# Tuning a nanobody against a thiamine-binding domain protein

The starting design is a 125-residue nanobody, modelled against a helical surface of a thiamine-binding protein domain-containing protein from the Bacteroidota/Chlorobiota group. Every structure and effect here is computed, and none has been measured.

Target sequence: MDEKVISAEVSFIPIETNNYFEDVNEVLQIIKNAGIQYEINSFSTIVFGEKTKVFGLLRTIFDAMDVNSKFILVAKISNTCGCKIKN

Starting nanobody: QVQLVESGGGSVQAGGSLRLSCAASGRSVSSLYMAWFRQAPGKERENVAVILKKSGLTYYAESVKGRFTISRDNAKNTVYLQMNSLKPEDTAVYYCAAVKGYIYSDFKPEDYDYWGQGTQVTVSS

Here is the predicted structure of the unmutated complex.
């Protein structure tokens, strides 16, 4: 059912924090351990995976960081990826 | 300046349980990325469990998922590894590890700056 590969460009923007880079690092660890393909660049991270996993990742990021921080989570989500899934 | 001391290892029959403790000093465990590793004879040291500094999210090696639980107690400045349904394959020296800053790799040993002395866990059939 959820075999379609979709993509999302995710930006995590901490606000009102003294620990900007630590917050970003925490989110990067969450993304890296989500079991889907990702590409990290200077401004954002692009993830590729099954629809359920990609939306699940966005929910996990929000819920995990919501307890101890203030942030803006920006996602551009496409029902296509224009990509090849690596192994 | 950060010191980690493991305890709670020992011998147990397959199917049994053990709880490992890692007492930290020098820094609060809440200011550290903490992990458990293990090393069986003739094998490379491998990550077993991780707890993230800010979110408290936990990650586990596939071989232990569902059986092991990492947790931390900030008041006691201690991290735990609850090991249930132990198998002979879990026999290893278990190490507590920590780093203050960033983790860039997939929780590999080179990400961690501070290590405990290790505690032996032996699971007999």
């Amino acid at each position: 059912m959820d075999e379609k590969v979709i993509s999302a460009e995710v930006s995590f923007i901490p606000i009102e924090t003294n620990n900007y880079f630590e917050d970003v690092n925490e989110v990067l660890q969450i993304i890296k351990n989500a079991g889907i393909q990702y590409e990290i660049n200077s401004f954002s991270t692009i993830v590729f995976g099954e629809k359920t996993k990609v939306f699940g990742l966005l929910r996990t990021i929000f819920d995990a960081m919501d307890v101890n921080s203030k942030f803006i989570l920006v996602a551009k989500i496409s029902n296509t990826c224009g990509c090849k899934i690596k192994n | 300046q950060v010191q980690l001391v493991e305890s709670g290892g020992g011998s147990v029959q397959a199917g049994g349980s053990l709880r490992l403790s890692c007492a930290a000093s020098g820094r609060s465990v809440s200011s550290l990325y903490m992990a458990w590793f293990r090393q069986a004879p003739g094998k490379e040291r491998e990550n077993v469990a991780v707890i993230l500094k800010k979110s408290g999210l936990t990650y586990y090696a596939e071989s232990v998922k569902g059986r092991f639980t990492i947790s931390r107690d900030n008041a006691k400045n201690t991290v735990y590894l609850q090991m249930n349904s132990l198998k002979p394959e879990d026999t290893a020296v278990y190490y507590c590890a920590a780093v203050k800053g960033y983790i860039y790799s997939d929780f590999k040993p080179e990400d961690y700056d501070y290590w405990g002395q290790g505690t032996q866990v032996t699971v007999s059939s």

Numbering is sequential along each chain, with no antibody scheme applied. All three binding loops take part. Tyr33 in CDR1 hydrogen-bonds to target Glu26, as do Lys54 and Ser55 in CDR2. Nanobody Lys53 and Lys54 form salt bridges with target Glu22 and Asp23, while Leu57 rests against target Ile30 and Ala64. CDR3 runs along target Asn25, Gln29, Lys32 and Asn33.

Each variant mutates the running best, initially this design, and is compared with it.

## Variant 1

Which way does binding move with Lys54 to Arg and Tyr102 to Leu?

Prediction: Neither way, to any clear degree. In CDR2, Arg54 preserves the positive charge and the salt bridge to target Asp23. In CDR3, Leu102 touches target Asn25 as the tyrosine did, and adds Glu22. With similar contacts and no advantage, the starting design stays.

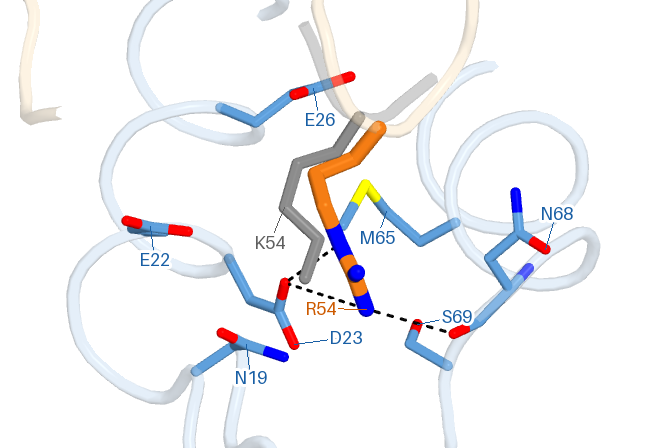
Lys54 to Arg near target Glu22, Asp23, Glu26 and Asn68, with the old side chain gray, the new one orange and target residues blue. In every panel, a dashed line is a polar contact in that particular model; the description keeps to bonds found in a majority of the models.

## Variant 2

Do Leu52 to Phe, Gly56 to Trp, Leu57 to Pro and Tyr102 to Arg make a stronger binder?

Prediction: No, a far weaker one, with no reliable placement on the target. The original leucines lie against target Glu26, Gln29, Ile30 and Ala64. Extra bulk and a rigid proline may distort CDR2, but no single mutation can be blamed.

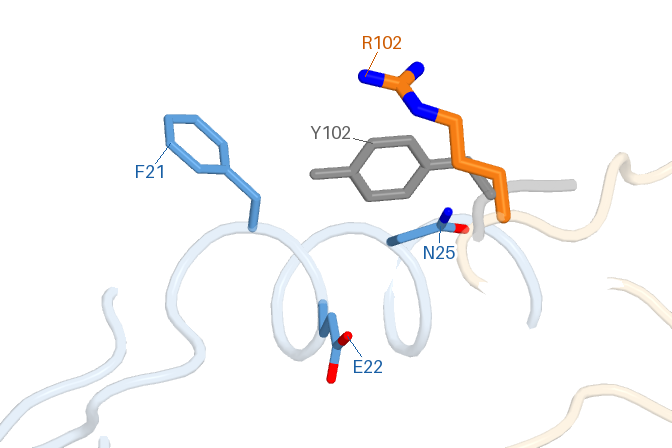
Tyr102 to Arg near target Phe21, Glu22 and Asn25, with the variant laid onto the earlier design's pose.

## Variant 3

With Tyr33 to Lys, does the nanobody hold on as well as before?

Prediction: No, it holds less well, and its position becomes uncertain. Tyr33 donated a hydrogen bond to target Glu26. Lysine might seem a natural partner for glutamate, but this spot probably favors the reach and rigidity of the tyrosine ring.

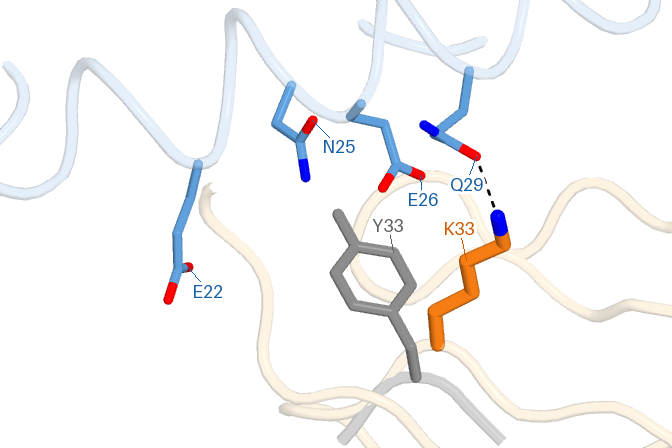
Tyr33 to Lys near target Glu22, Asn25, Glu26 and Gln29.

## Variant 4

How does binding respond to Leu52 to Thr and Ser55 to Asn?

Prediction: It deteriorates sharply, leaving no dependable bound arrangement. Leu52 covered target Glu26 and Gln29, while Ser55 bonded to Glu26 through both backbone and hydroxyl. Threonine offers less nonpolar surface and asparagine needs more room, so either could upset that fit.

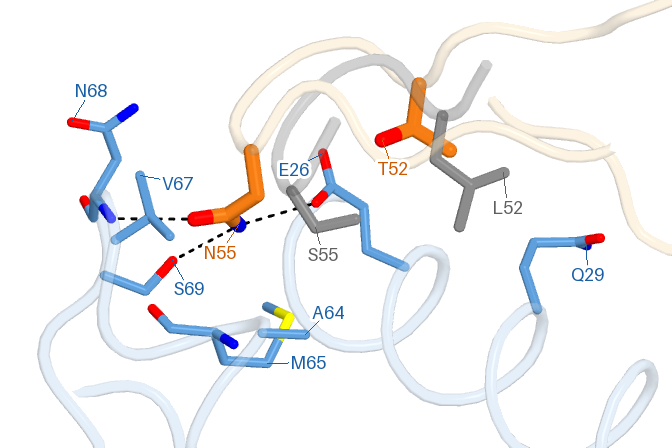
Ser55 to Asn and Leu52 to Thr near target Glu26, Gln29, Ala64 and Asn68.

## Variant 5

Is binding stronger with Tyr33 to Gly, Tyr59 to His, Tyr102 to Leu and Ile103 to Asn?

Prediction: No, it is much weaker, and the complex cannot be placed with confidence. The replaced residues met target Glu26, Asn33, Asn25 and Gln29, respectively. Losing Tyr33 is a plausible cause, given variant 3, though all three loops change at once.

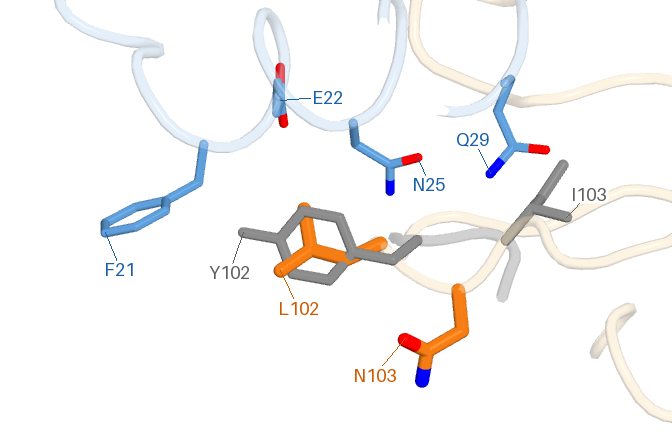
Tyr102 to Leu and Ile103 to Asn near target Asn25 and Gln29, with the variant laid onto the earlier design's pose.

## Variant 6

Does the nanobody keep its grip with Phe107 to Ser?

Prediction: Yes, about equally well. The CDR3 ring leaned on target Asn33, whereas serine makes no lasting contact. That ring appears dispensable, but removing it brings no gain, so the starting design stays.

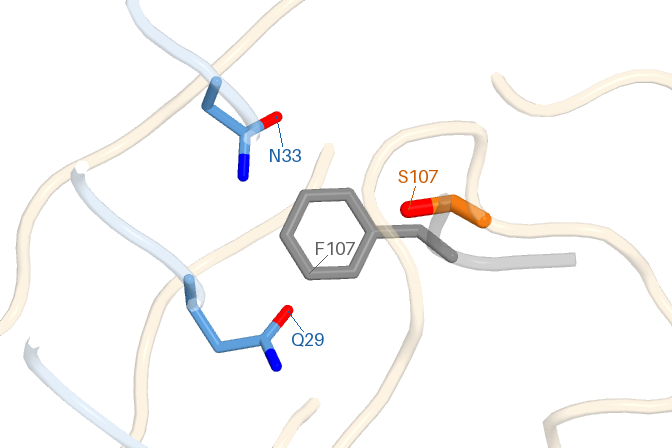
Phe107 to Ser near target Gln29 and Asn33.

## Variant 7

In which direction does Tyr104 to Gly shift binding?

Prediction: There is no clear shift. Tyr104 in CDR3 bonded to target Lys32 through its backbone, while glycine only grazes target Gln29. The tyrosine seems to contribute little here, and the running best is unchanged.

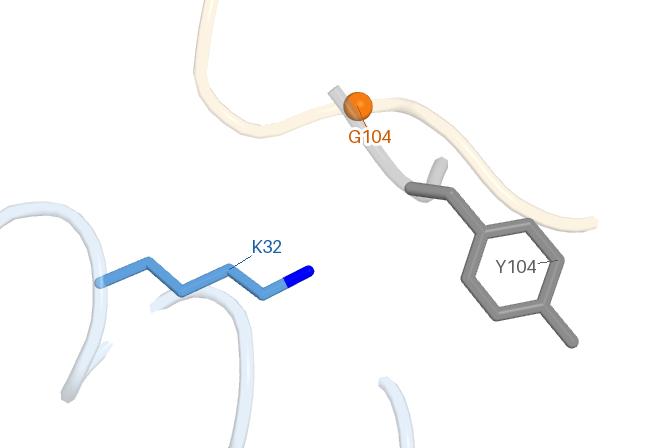
Tyr104 to Gly near target Lys32.

## Variant 8

Does Gly101 to Leu give a stronger binder?

Prediction: Yes, stronger, and it becomes the running best. Glycine in CDR3 only brushed target Asn25. Leucine reaches target Phe21 and Glu22, probably burying surface that glycine left uncovered. Its neighbors adjust too: the Tyr102 backbone now bonds to target Asn25, while Ile103 loses its bond to target Gln29.

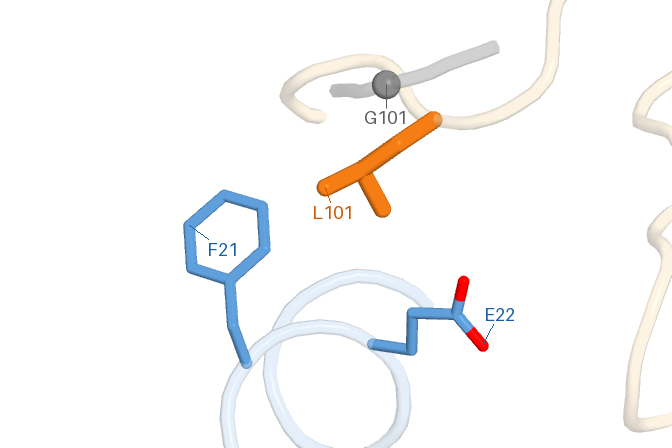
Gly101 to Leu near target Phe21 and Glu22.

## Variant 9

With Tyr102 to Ile, does the nanobody hold on as well?

Prediction: Yes, about as well. On the Leu101 background, Tyr102 hydrogen-bonds to target Asn25 and Gln29. Isoleucine gives up those bonds and nestles against Gln29, apparently an even trade. The running best keeps its tyrosine.

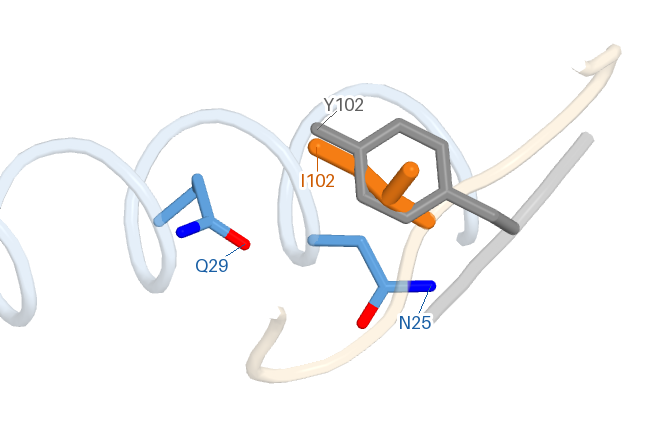
Tyr102 to Ile near target Asn25 and Gln29.

## Variant 10

Which way do Asp106 to Tyr and Phe107 to Tyr move binding?

Prediction: Steeply downward. In CDR3, Asp106 had a salt bridge to target Lys32, and Phe107 lay against target Gln29. Tyr106 bonds to target Asn33 instead, and Tyr107 loses contact. The missing charge pair may matter, as may Leu101 slipping off target Glu22, but the mutations are not tested separately.

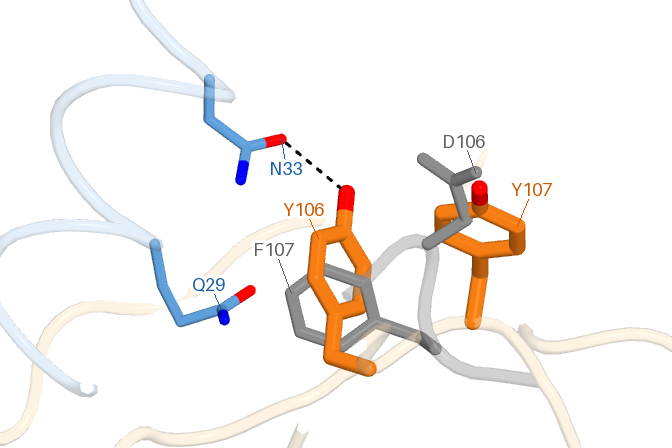
Asp106 to Tyr and Phe107 to Tyr near target Gln29 and Asn33, with the old binder laid onto the new pose.

## Variant 11

Is the Tyr102 to Val variant a stronger binder?

Prediction: No, it is far weaker. Valine only skims target Asn25 and Gln29, where tyrosine made hydrogen bonds, and Leu101 loses target Glu22. Isoleucine, just one carbon larger, was tolerated, so valine may be too short to support this stretch of CDR3.

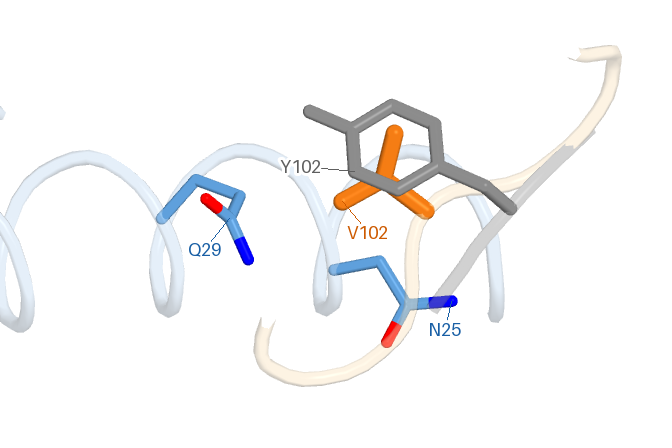
Tyr102 to Val near target Asn25 and Gln29.

## Variant 12

Does the grip hold with Lys53 to Pro and Leu101 to Phe?

Prediction: No, it loosens. Proline gives up the lysine's salt bridge to target Glu22 and backbone bond to Glu26. Phe101 touches target Glu22 and Asn25 but misses Phe21, which leucine reached. Tyr33 also trades its bond to target Glu26 for one to Asn25. Either mutation could be responsible.

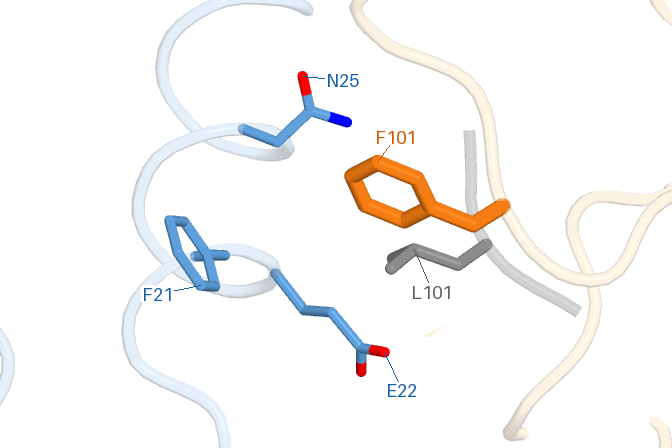
Leu101 to Phe near target Phe21, Glu22 and Asn25.

## Variant 13

How does binding change with Leu52 to Ile, Ser55 to Asn, Lys100 to Arg and Tyr104 to Arg?

Prediction: It falls a long way, with no trustworthy docking. As in variant 4, Leu52 and Ser55 are both replaced beside target Glu26. Tyr104, which by now lies against target Leu28, Gln29, Lys32 and Ile40, also becomes positive near that lysine. Either disturbance could contribute.

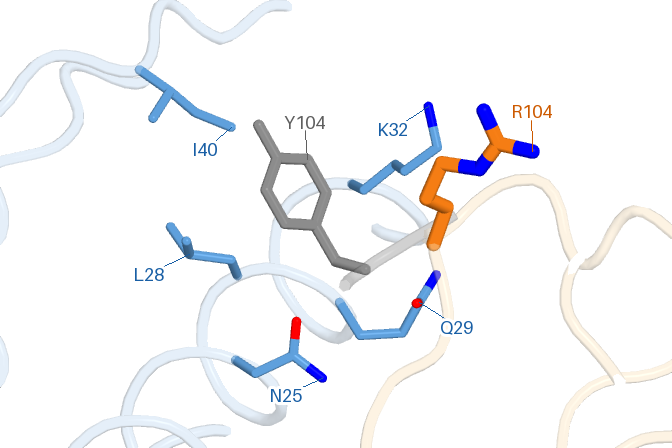
Tyr104 to Arg near target Leu28, Gln29, Lys32 and Ile40, with the variant laid onto the earlier design's pose.

## Variant 14

Does Lys108 to Gly make a stronger binder?

Prediction: No, a weaker one. Neither residue has a stable contact with the target, so direct contacts do not explain this. Glycine may loosen CDR3, and elsewhere Tyr102 does lose its bond to target Gln29.

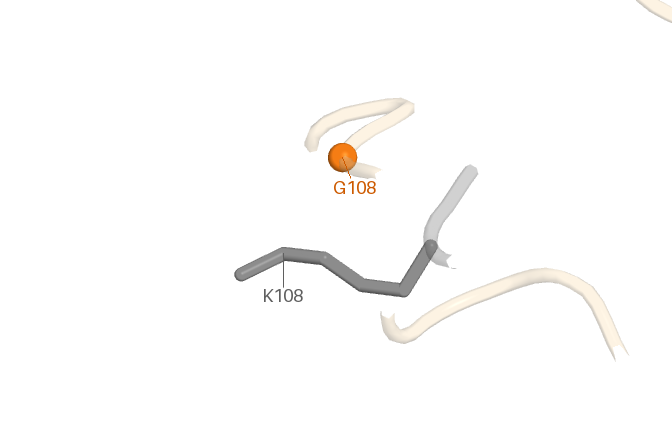
Lys108 to Gly, with no target residue close enough to be drawn.

## Variant 15

Does the nanobody hold on as well with Leu32 to Tyr, Lys53 to Pro, Tyr102 to Ile and Tyr104 to Asp?

Prediction: Yes, and even better, so all four enter the running best. Ile102 sits against target Gln29, with backbone bonds to Asn25 and Gln29. Pro53 gives up the salt bridge to target Glu22 but rests on Glu26. Asp104 loses the tyrosine's broad contact and just reaches target Lys32, whose charge it complements. Nanobody position 32, in CDR1, stays off the target.

Meanwhile, Tyr33 switches from the side chain of target Glu26 to the backbone of Asn25 and Glu26, and also bonds to the Asn25 side chain. This reseating may explain the gain, which belongs to the mutations as a set.

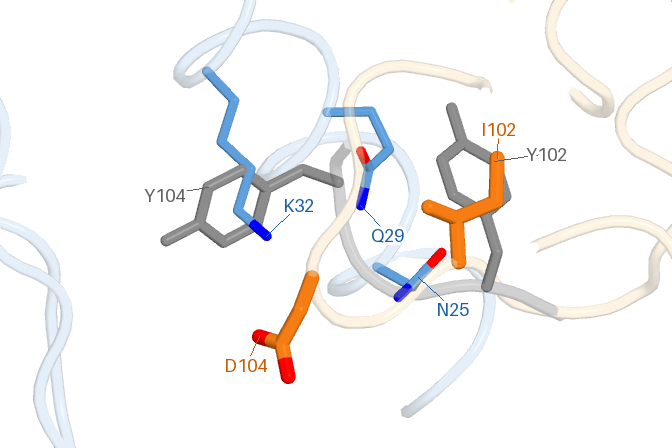
Tyr104 to Asp and Tyr102 to Ile near target Asn25, Gln29 and Lys32, with the old binder laid onto the new pose.

## Variant 16

Where does binding go with Tyr33 to Glu and Pro53 to Gln?

Prediction: Sharply down. Glu33 bonds to target Gln29 but loses the tyrosine's network around Asn25 and Glu26. Gln53 gains bonds to target Glu22 and Glu26, apparently too little to compensate. Placing a negative charge near those glutamates may add to the cost.

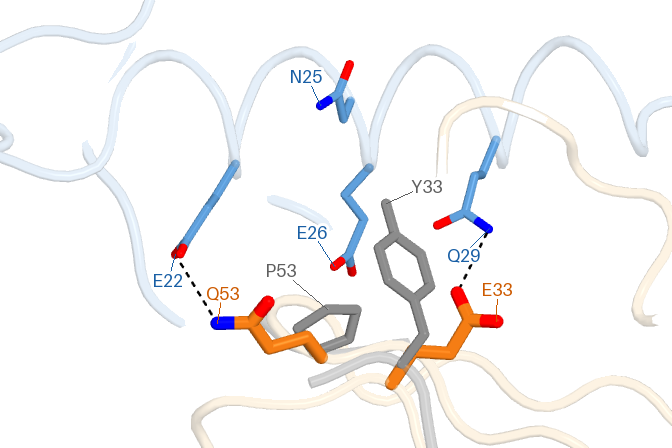
Tyr33 to Glu and Pro53 to Gln near target Glu22, Asn25, Glu26 and Gln29.

## Variant 17

Do Phe107 to Ser and Lys108 to Arg make a stronger binder?

Prediction: Yes, and both join the running best. Phe107 touched target Asn33, while neither new residue keeps a contact. Nearby, Asp106 gains a hydrogen bond to target Asn33, and the Asp104 backbone bonds to target Lys32. The loop may settle better, though Ser107 alone made little difference in variant 6, so the credit stays with the pair.

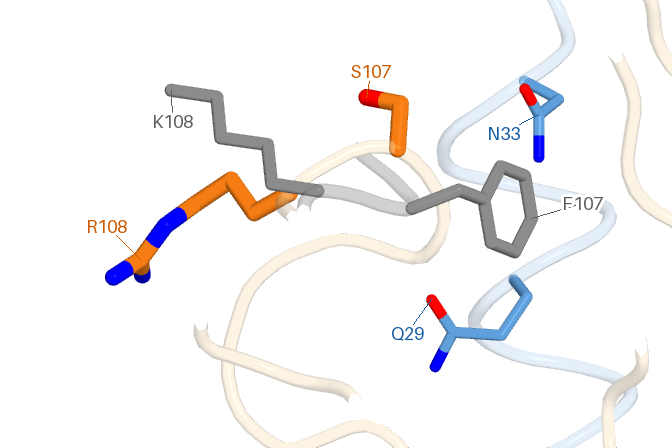
Phe107 to Ser and Lys108 to Arg near target Gln29 and Asn33.

## Variant 18

With Tyr33 to Ile and Leu57 to Phe, does the nanobody hold on as well?

Prediction: No, far less well. Isoleucine has no hydroxyl and loses the tyrosine's contacts with target Asn25, Glu26 and Gln29. Phe57 keeps target Ile30 and Ala64 and adds Thr60. Position 33 is the likelier cause, although the two are not separated.

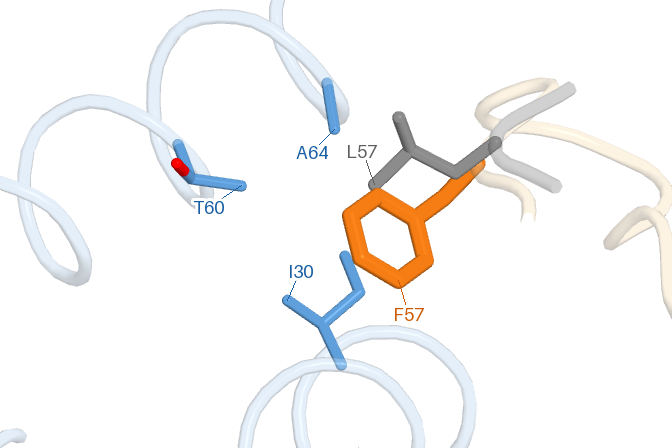
Leu57 to Phe near target Ile30, Thr60 and Ala64.

## What this target wants

The overall best is variant 17, confidently placed and predicted to bind far better than the start. It carries Tyr32, Pro53, Leu101, Ile102, Asp104, Ser107 and Arg108.

Final nanobody: QVQLVESGGGSVQAGGSLRLSCAASGRSVSSYYMAWFRQAPGKERENVAVILPKSGLTYYAESVKGRFTISRDNAKNTVYLQMNSLKPEDTAVYYCAAVKLIIDSDSRPEDYDYWGQGTQVTVSS

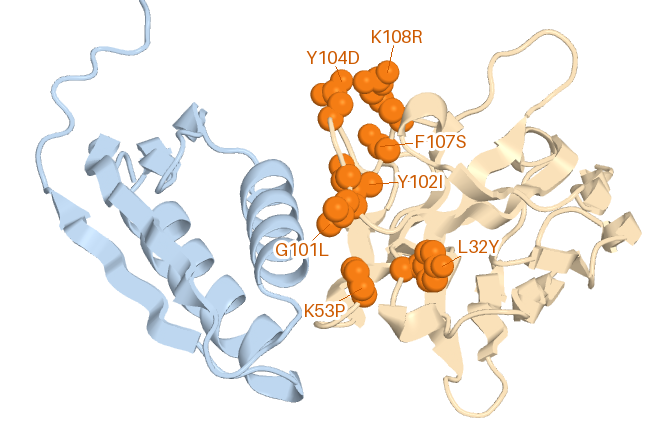
The whole final complex, with the target pale blue, the nanobody pale orange and side chains that differ from the start as orange spheres.

The predictions favor tyrosine at nanobody position 33, bonding around target Asn25 and Glu26. Every variant replacing it fares worse. In CDR2, they favor nonpolar leucines at 52 and 57 against target Ile30, a positive residue at 54 for target Asp23, and a small serine at 55 for target Glu26. Support for these CDR2 choices comes from contacts and combined mutations.

In CDR3, Leu101 is the one gain shown in isolation, and it ends up covering target Glu22 and Asn25. Position 102 needs enough side chain to reach target Gln29, with isoleucine or tyrosine both serving. Polar contacts complete the interface: Lys100 with target Glu22, the Asp104 backbone with Lys32, and Asp106 with Asn33. Rings at 104 and 107 appear optional.

The predictions argue against Lys33, Val102 and Gly108, each costly alone, and against replacing Leu52 and Ser55 together.